Editing a nanobody against phosphoribosylpyrophosphate synthetase

The target is phosphoribosylpyrophosphate synthetase from Chitinophagaceae.

Target sequence: MKNYESLDNALSDLREKGYEDDFTTQTSCLYCSDLDMRLDPEDFHVDEIDRVDGNSNQGNGKMLYAISSSAGVKGTIVVDGDSAA

Starting nanobody, numbered sequentially rather than by an antibody scheme: DVQLVESGGGLVQPGGSLRLSCAASGRTSSTFNMGWFRQAPGKEREFIGAIHWILGITYYAVSEKGRFTISRDNSKNTLYLQMNSLRPEDTAVYYCAAGSSKDISRKSSDYDYWGQGTLVTVSS

Here is the predicted structure of the unmutated complex.
Amino acid sequence: MKNYESLDNALSDLREKGYEDDFTTQTSCLYCSDLDMRLDPEDFHVDEIDRVDGNSNQGNGKMLYAISSSAGVKGTIVVDGDSAA
Amino acid sequence: DVQLVESGGGLVQPGGSLRLSCAASGRTSSTFNMGWFRQAPGKEREFIGAIHWILGITYYAVSEKGRFTISRDNSKNTLYLQMNSLRPEDTAVYYCAAGSSKDISRKSSDYDYWGQGTLVTVSS
């Protein structure tokens, strides 16, 4: 797990590793709007979790997930709300 | 340590509904999955469903066909299991569990913390 100060740098590093698509979370799946693609829980794996620092006093840092699918599509998710001490 | 306390079990007639609660305390940021299992007498522990807490994705046993719904209250660190259309074969002890796998996890061996269980009896 890497700890980044900039979301842009974290995304750039993952794109160089082939994580080029953007996913978002839905209730029971991941979704990529550019590909109109839905990944059910059986279809994806979390390869890497990285932290992006935010304002530590406010607990608004971010987690960056590198996701690969059984179909070969690789992408990222940015998630709010990890305030690990 | 993570502590899990189930509640809401009891006796219900066939066709009825119950909502189970699981209150978590001491949960760490590395506890990614929280879910429900059940065990009927003489049977193996069976996965029902779970939520990946950080991603917010709910997922269920492949055999589950929509009678049970998992939800959560983030402000209370509480996981819920809504069970509808209950049948006698749903009679079991229901367990809440939490685990640290990054991935979706349906196997009991991937869950590190367990509650005491709450008994659900479905009988006339």
């Amino acid at each position: 797990m890497k700890n980044y100060e900039s979301l842009d740098n974290a995304l750039s590093d993952l794109r160089e590793k082939g994580y080029e698509d953007d996913f978002t979370t839905q209730t029971s799946c991941l979704y990529c709007s550019d590909l109109d693609m839905r990944l059910d829980p059986e279809d994806f794996h979390v390869d890497e979790i990285d932290r992006v620092d935010g304002n530590s006093n406010q607990g608004n840092g971010k987690m960056l997930y590198a996701i690969s699918s059984s179909a070969g599509v690789k992408g990222t998710i940015v998630v709010d709300g990890d305030s690990a001490a | 340590d993570v502590q899990l306390v189930e509640s809401g079990g009891g006796l219900v007639q066939p066709g009825g509904s119950l909502r189970l609660s699981c209150a978590a305390s001491g949960r760490t940021s590395s506890t990614f999955n929280m879910g429900w299992f059940r065990q009927a007498p003489g049977k193996e522990r069976e996965f029902i469903g779970a939520i990946h807490w950080i991603l917010g994705i709910t997922y269920y046993a492949v055999s589950e066909k929509g009678r049970f719904t998992i939800s959560r209250d983030n402000s209370k660190n509480t996981l819920y299991l809504q069970m509808n259309s209950l049948r006698p074969e749903d009679t079991a002890v229901y367990y809440c569990a939490a685990g640290s796998s990054k991935d979706i996890s349906r196997k009991s061996s991937d869950y590190d913390y367990w509650g005491q269980g709450t008994l659900v009896t479905v009988s006339s």

None of these binders has been made or tested; all structures and outcomes are computed predictions.

Problem 1. The starting nanobody serves as the template, meaning the best design so far. Is the binder edit Asp103Asn, in CDR3, an upgrade?

Solution. Yes, a predicted upgrade, and this candidate becomes the template. Like the aspartate, Asn103 rests against target His45 and hydrogen-bonds to the backbone of target Val46. It adds a hydrogen bond to His45 and packing against Val46, while binder Thr58 loses its bonds to target Thr27. Shedding a negative charge plausibly helps beside a target strand carrying Asp47 and Glu48.

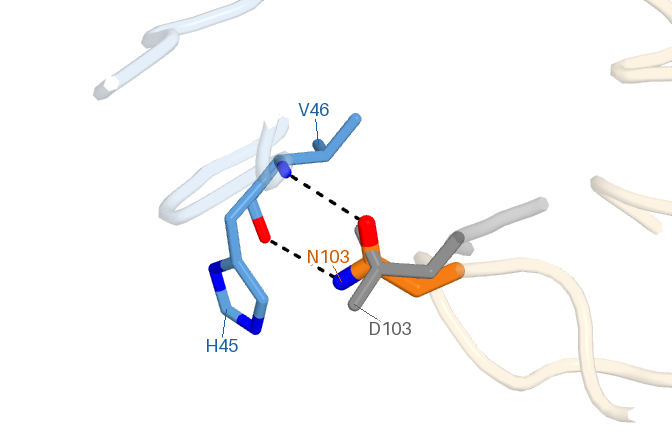
Asp103Asn beside target His45 and Val46, with the old side chain gray, the new one orange and target residues blue. In every panel, a dashed line is a polar contact in that particular model; the text goes by what most predictions agree on, which may be fewer bonds.

Problem 2. Do Ile54Met in CDR2 and Lys102His in CDR3 weaken binding?

Solution. Yes, they are predicted to, so the template stays. Ile54 sits against target Met63, Tyr65 and Val79, which methionine only grazes. His102 keeps the lysine's contacts with target Val46 and Ile49 but loses Asp47 and Glu48. Either loss could be responsible.

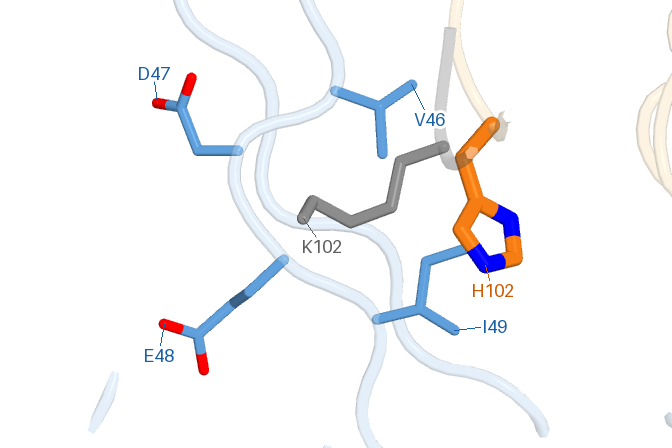
Lys102His with target Val46, Asp47, Glu48 and Ile49.

Problem 3. Would ordering Thr31Ile in CDR1 with Ser101Asn in CDR3 give a better binder?

Solution. No, the prediction is an equivalent binder, and neither edit is kept. Neither position touches the target consistently before or after, which probably explains the indifference.

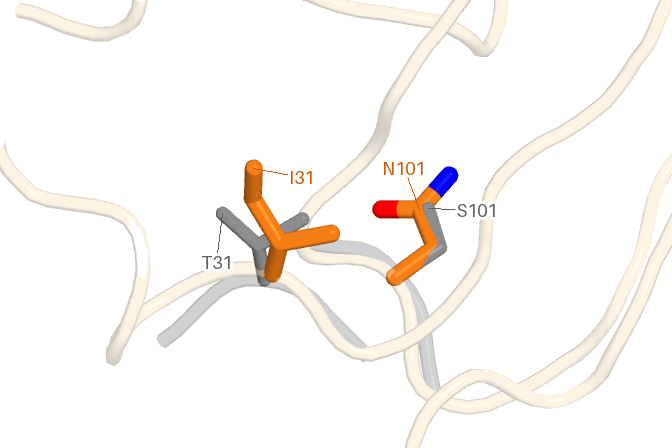
Thr31Ile and Ser101Asn, with no target residue near enough to draw.

Problem 4. Is Phe32His in CDR1, together with Asn103Asp, favourable or unfavourable for binding?

Solution. Unfavourable, as modelled. His32 holds on to target Ile49 but loses the phenylalanine's contact with Met1. Asp103 still hydrogen-bonds to target His45 and the Val46 backbone, though it no longer packs against Val46. The more polar ring and the restored charge are both suspects.

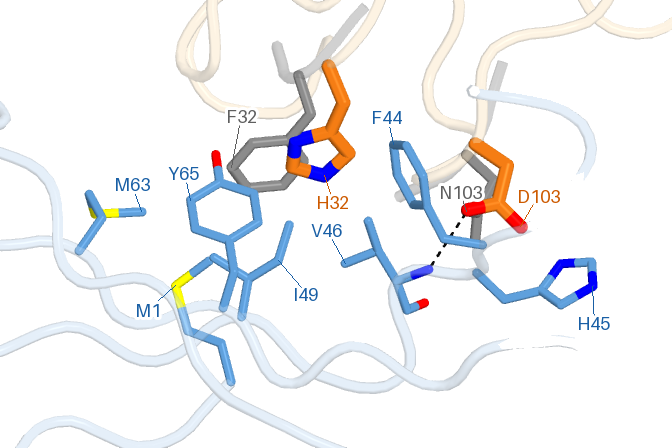
Asn103Asp and Phe32His with target residues including Met1, His45, Val46 and Ile49.

Problem 5. Evaluate Asn103Asp with Asp110Ser, both in CDR3: better binder, worse binder, or equivalent?

Solution. A far worse binder, by prediction. The candidate has no reliable bound arrangement, so its contacts cannot be read. In the template, Asn103 bonds to the target and Asp110 makes no lasting contact. That points toward position 103 without isolating it.

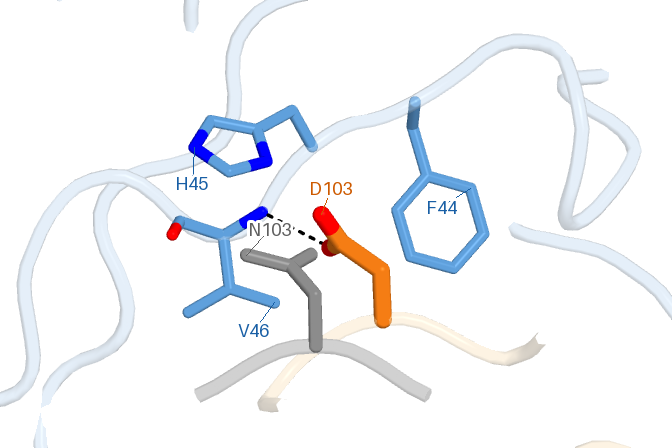
Asn103Asp with target Phe44, His45 and Val46.

Problem 6. What is the expected outcome of Phe32Glu relative to the template?

Solution. Binding is likely to be severely impaired. Phe32 lies against target Met1 and Ile49, and with glutamate the nanobody cannot be placed with confidence. A carboxylate is costly to strip of water and presumably suits these nonpolar neighbours poorly.

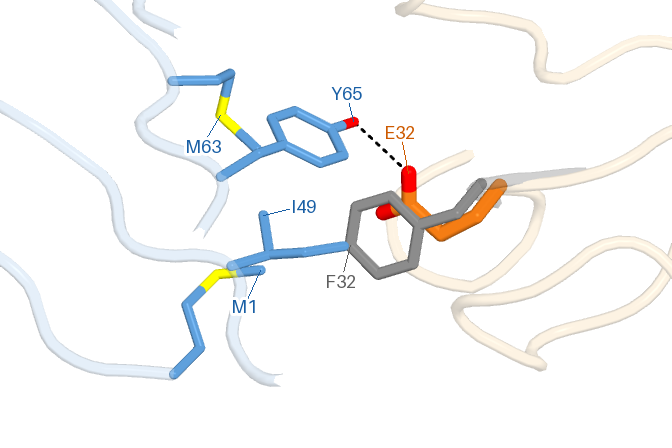
Phe32Glu with target Met1, Ile49, Met63 and Tyr65.

Problem 7. Is Phe32Ile, combined with Gly56His and Ile57His in CDR2, an upgrade?

Solution. No, a predicted downgrade, and the nanobody sits differently. Position 57 leaves target Ser28, Cys29, Leu30 and Phe44 for Ile49 and Tyr65, hydrogen-bonding to the latter. Position 32 moves from target Met1 and Ile49 to Thr27, which Gly56 used to brush, while His56 meets target Pro41 and Phe44. The new contacts apparently fail to repay the lost hydrophobic packing, though no single edit can be blamed.

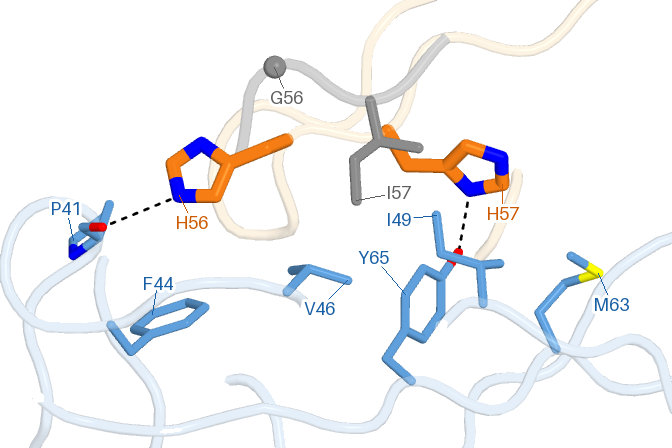
Ile57His and Gly56His near target Pro41, Phe44, Ile49 and Tyr65, with the old binder laid onto the new pose.

Problem 8. Do Tyr59Asn in CDR2 and Lys102Tyr in CDR3 weaken binding?

Solution. No, they strengthen predicted binding, and both enter the template. Asn59 touches target Pro41 as the tyrosine did. Tyr102 retains the lysine's contacts with target Val46, Glu48 and Ile49 and gives up Asp47. An aromatic ring may cover the nonpolar parts of this strand better, but the contacts do not settle which edit helps.

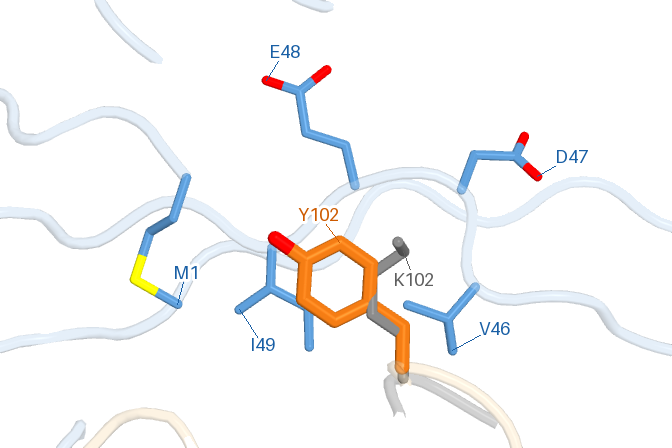
Lys102Tyr with target Met1 and Val46 through Ile49.

Problem 9. Would ordering Ile54Val, Leu55Ile and Tyr102Met together give a better binder?

Solution. No, a worse binder is expected. Val54 still meets target Tyr65 and Val79, its CDR2 neighbour Ile55 keeps Tyr65 while trading target Thr25 for Phe44, and Met102 adds target Asp47 to the tyrosine's partners. Such similar contacts do not explain the decline.

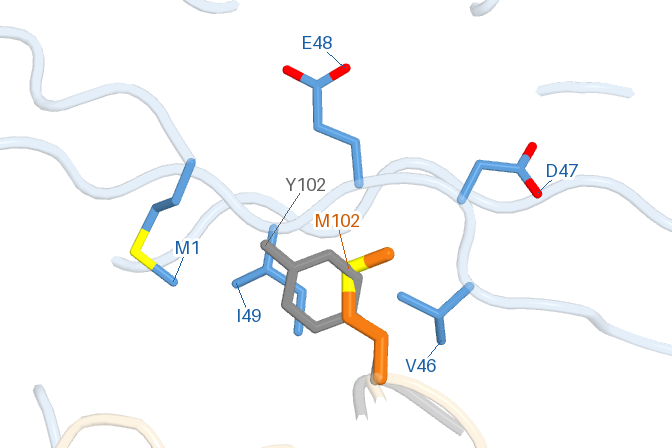
Tyr102Met with target Met1 and Val46 through Ile49.

Problem 10. Is Ser29Arg in CDR1, with Thr58Ala and Asn59Tyr in CDR2, favourable or unfavourable?

Solution. Favourable for predicted binding, and all three join the template. Ser29 has no stable partner, whereas Arg29 brushes target Arg51, Ala84 and Ala85. Position 58 only skims target Pro41 either way. The restored Tyr59 keeps Pro41 and also reaches target Glu42. The longer side chains may add useful surface, but the credit cannot be divided.

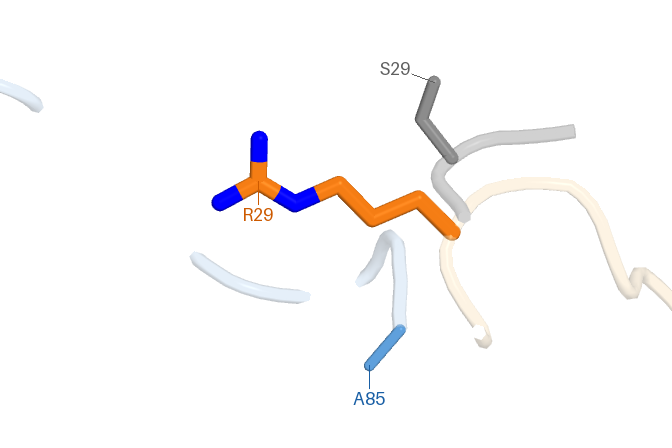
Ser29Arg with target Ala85.

Problem 11. Evaluate the CDR2 edits Trp53Val, Leu55Val and Ile57Leu: better, worse, or equivalent?

Solution. A much worse binder is predicted. Leu55 nestles among target Thr25, Phe44, Tyr65 and Ile77, of which valine reaches only Tyr65. Leu57 keeps most of the isoleucine's partners but loses target Pro41, and position 53 has no persistent contact in either form. Shortening residue 55 is a plausible cause, though not an isolated one.

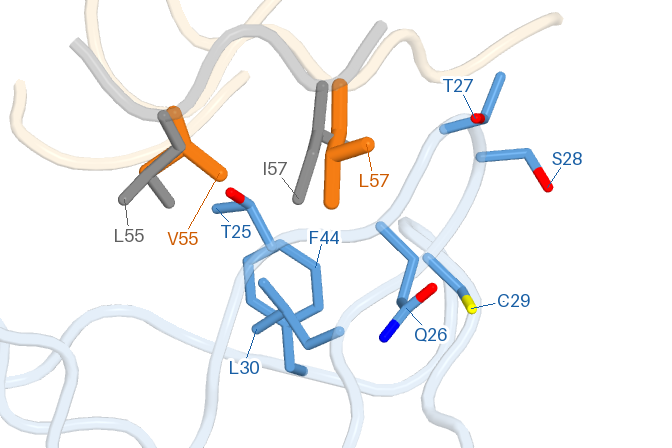
Ile57Leu and Leu55Val with target Thr25 through Leu30 and Phe44.

Problem 12. What binding outcome is expected from Leu55Tyr alone?

Solution. Binding is expected to be greatly impaired, and no dependable pose emerges. The site formed by target Thr25, Phe44, Tyr65 and Ile77 seems matched to leucine's size and shape, leaving little room for a rigid ring with a polar tip.

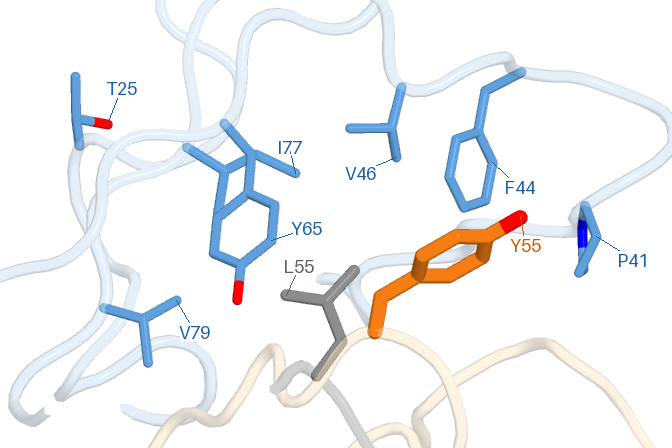
Leu55Tyr with target residues including Thr25, Phe44, Tyr65 and Ile77.

Problem 13. Is Thr28Val, in CDR1, an upgrade?

Solution. No, a large predicted downgrade. Thr28 merely grazes target Ala85, and losing that touch hardly explains the result. However, binder Phe32 also comes away from target Met1 and Ile49, while binder Thr31 moves against Ile49. Replacing a hydroxyl with a methyl may rearrange the loop and so disturb a contact several residues away.

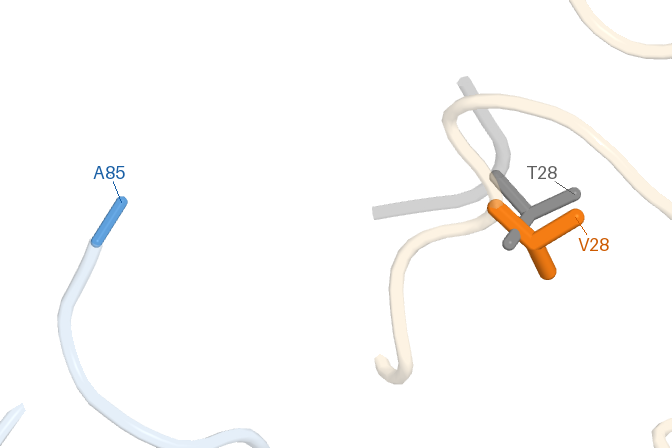
Thr28Val with target Ala85.

Problem 14. Do Arg29Tyr, Leu55His and Tyr59Arg weaken binding?

Solution. Yes, sharply in the prediction, which yields no trustworthy placement. Histidine brings polar atoms to Leu55's largely hydrophobic site, arginine replaces the ring lying against target Pro41 and Glu42, and position 29 had only glancing contacts to lose. Position 55 is a reasonable suspect, but the edits are not separated.

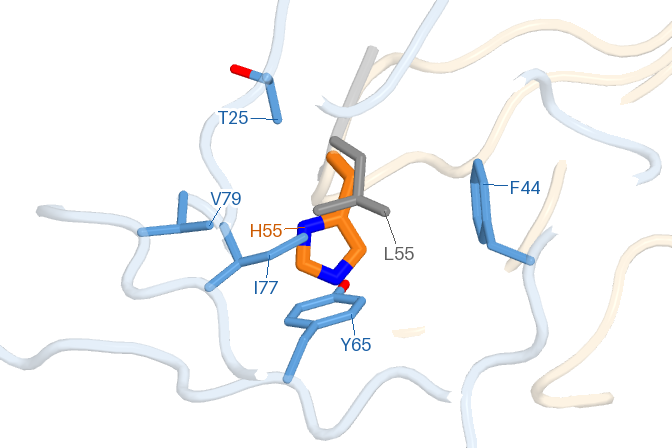
Leu55His near target Thr25, Phe44, Tyr65 and Ile77, with the candidate laid onto the template's pose.

Problem 15. Would ordering Thr28Phe with Leu55Val give a better binder?

Solution. No, a far worse one is predicted. Val55 keeps target Thr25 but loses Phe44, Tyr65 and Ile77. Phe28 skims target Ala85 as threonine did, yet binder Phe32 again leaves target Met1 and Ile49. Either loss could matter, and a new hydrogen bond from binder Ser30 to target Asp82 evidently does not compensate.

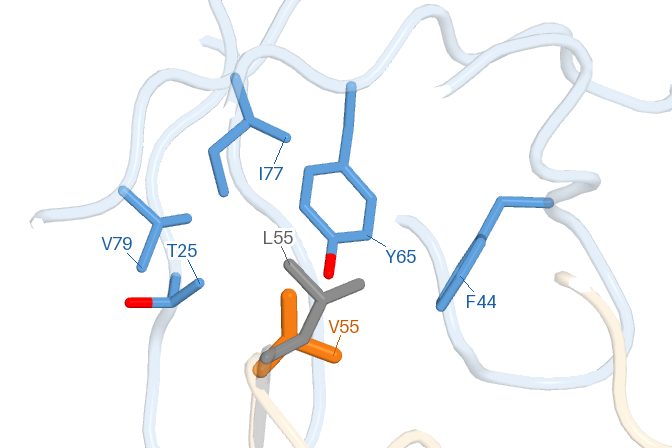
Leu55Val with target Thr25, Phe44, Tyr65, Ile77 and Val79.

Problem 16. Is Ala58Met with Tyr59His favourable or unfavourable for binding?

Solution. Strongly unfavourable, as computed. Met58 makes only the faint contact with target Pro41 that alanine does, and His59 keeps Pro41 but loses target Glu42. The smaller, more polar ring may cover this helical spot less well, though the contacts change too little to account for so large a drop.

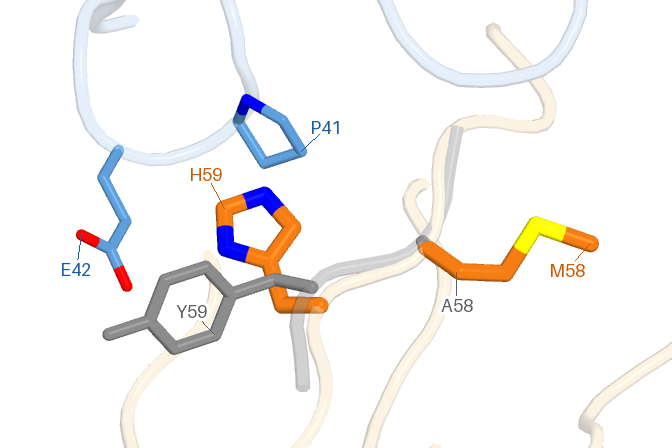
Tyr59His and Ala58Met with target Pro41 and Glu42.

Problem 17. Evaluate Tyr59Phe: better binder, worse binder, or equivalent?

Solution. Equivalent by prediction, so the template keeps tyrosine. Phenylalanine lies against the same target residues, Pro41 and Glu42, suggesting that the ring supplies the contact and the hydroxyl adds little.

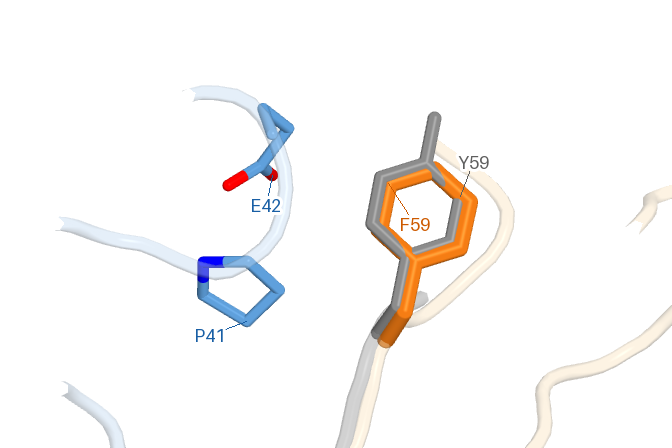
Tyr59Phe with target Pro41 and Glu42.

Problem 18. What is the expected outcome of Asn103Asp by itself?

Solution. Binding is likely to be heavily impaired. Aspartate preserves the asparagine's packing and hydrogen bonds with target His45 and Val46, so those contacts do not explain it. Elsewhere, binder His52 and Leu55 lose target Phe44, and binder Phe32 loses target Met1. A negative charge near the acidic strand may be costly in itself and may shift the interface.

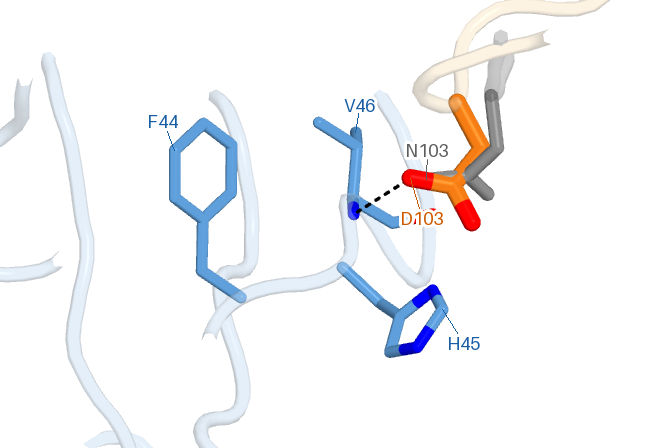
Asn103Asp with target Phe44, His45 and Val46.

Problem 19. Is Asn103Pro an upgrade?

Solution. No, a steep predicted downgrade, with no convincing bound structure. Proline lacks the side-chain amide with which asparagine bonds to target His45 and the Val46 backbone, and its ring may also distort CDR3. Being uncharged is apparently not enough here.

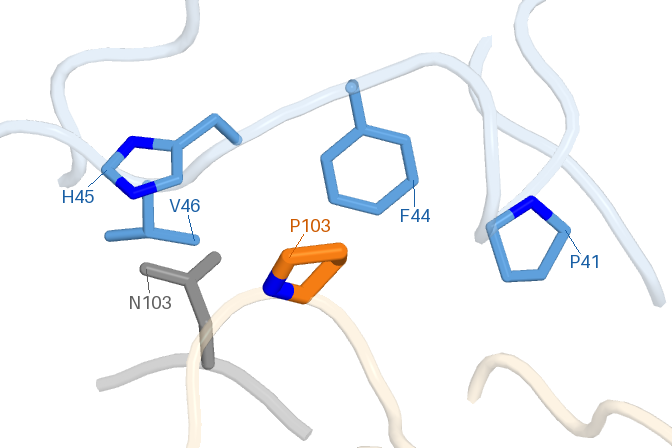
Asn103Pro with target Pro41, Phe44, His45 and Val46.

The best design overall is candidate 10, which differs from the start by Ser29Arg, Thr58Ala, Lys102Tyr and Asp103Asn. It is predicted to bind far better than the starting nanobody, with moderate confidence in its modelled interface.

Final sequence: DVQLVESGGGLVQPGGSLRLSCAASGRTRSTFNMGWFRQAPGKEREFIGAIHWILGIAYYAVSEKGRFTISRDNSKNTLYLQMNSLRPEDTAVYYCAAGSSYNISRKSSDYDYWGQGTLVTVSS

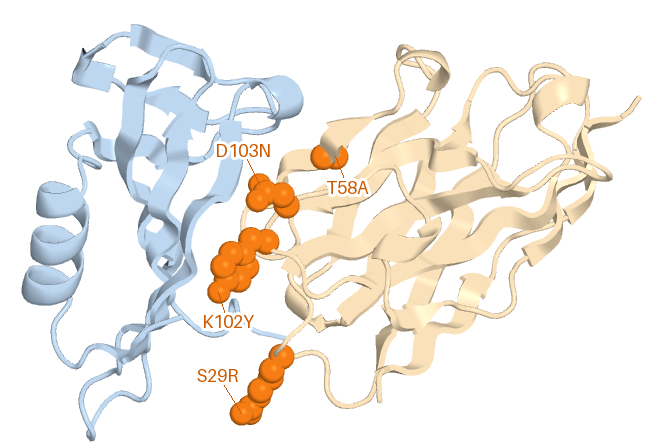
The final complex, with the target pale blue, the binder pale orange and side chains that differ from the start as orange spheres.

Against this target, the predictions favour a closely fitted hydrophobic CDR2. Binder Leu55 sits among target Thr25, Phe44, Tyr65 and Ile77. Beside it, Ile54 covers target Met63, Tyr65 and Val79, Ile57 covers target Ser28 through Leu30, Pro41 and Phe44, and His52 also meets Phe44. Binder position 59 accepts tyrosine or phenylalanine against target Pro41 and Glu42.

Along the target strand from His45 to Ile49, they favour a neutral hydrogen-bonding asparagine at binder position 103 and a nonpolar phenylalanine at 32. Binder Tyr102, Arg29 and Ala58 belong to improved candidates, but none is shown to help alone.

The predictions argue against negative charge at binder positions 32 and 103, proline at 103, and replacing Leu55, since every candidate that does so fares worse. They also favour leaving binder Thr28 alone: it hardly meets the target, but may hold CDR1 so that Phe32 can.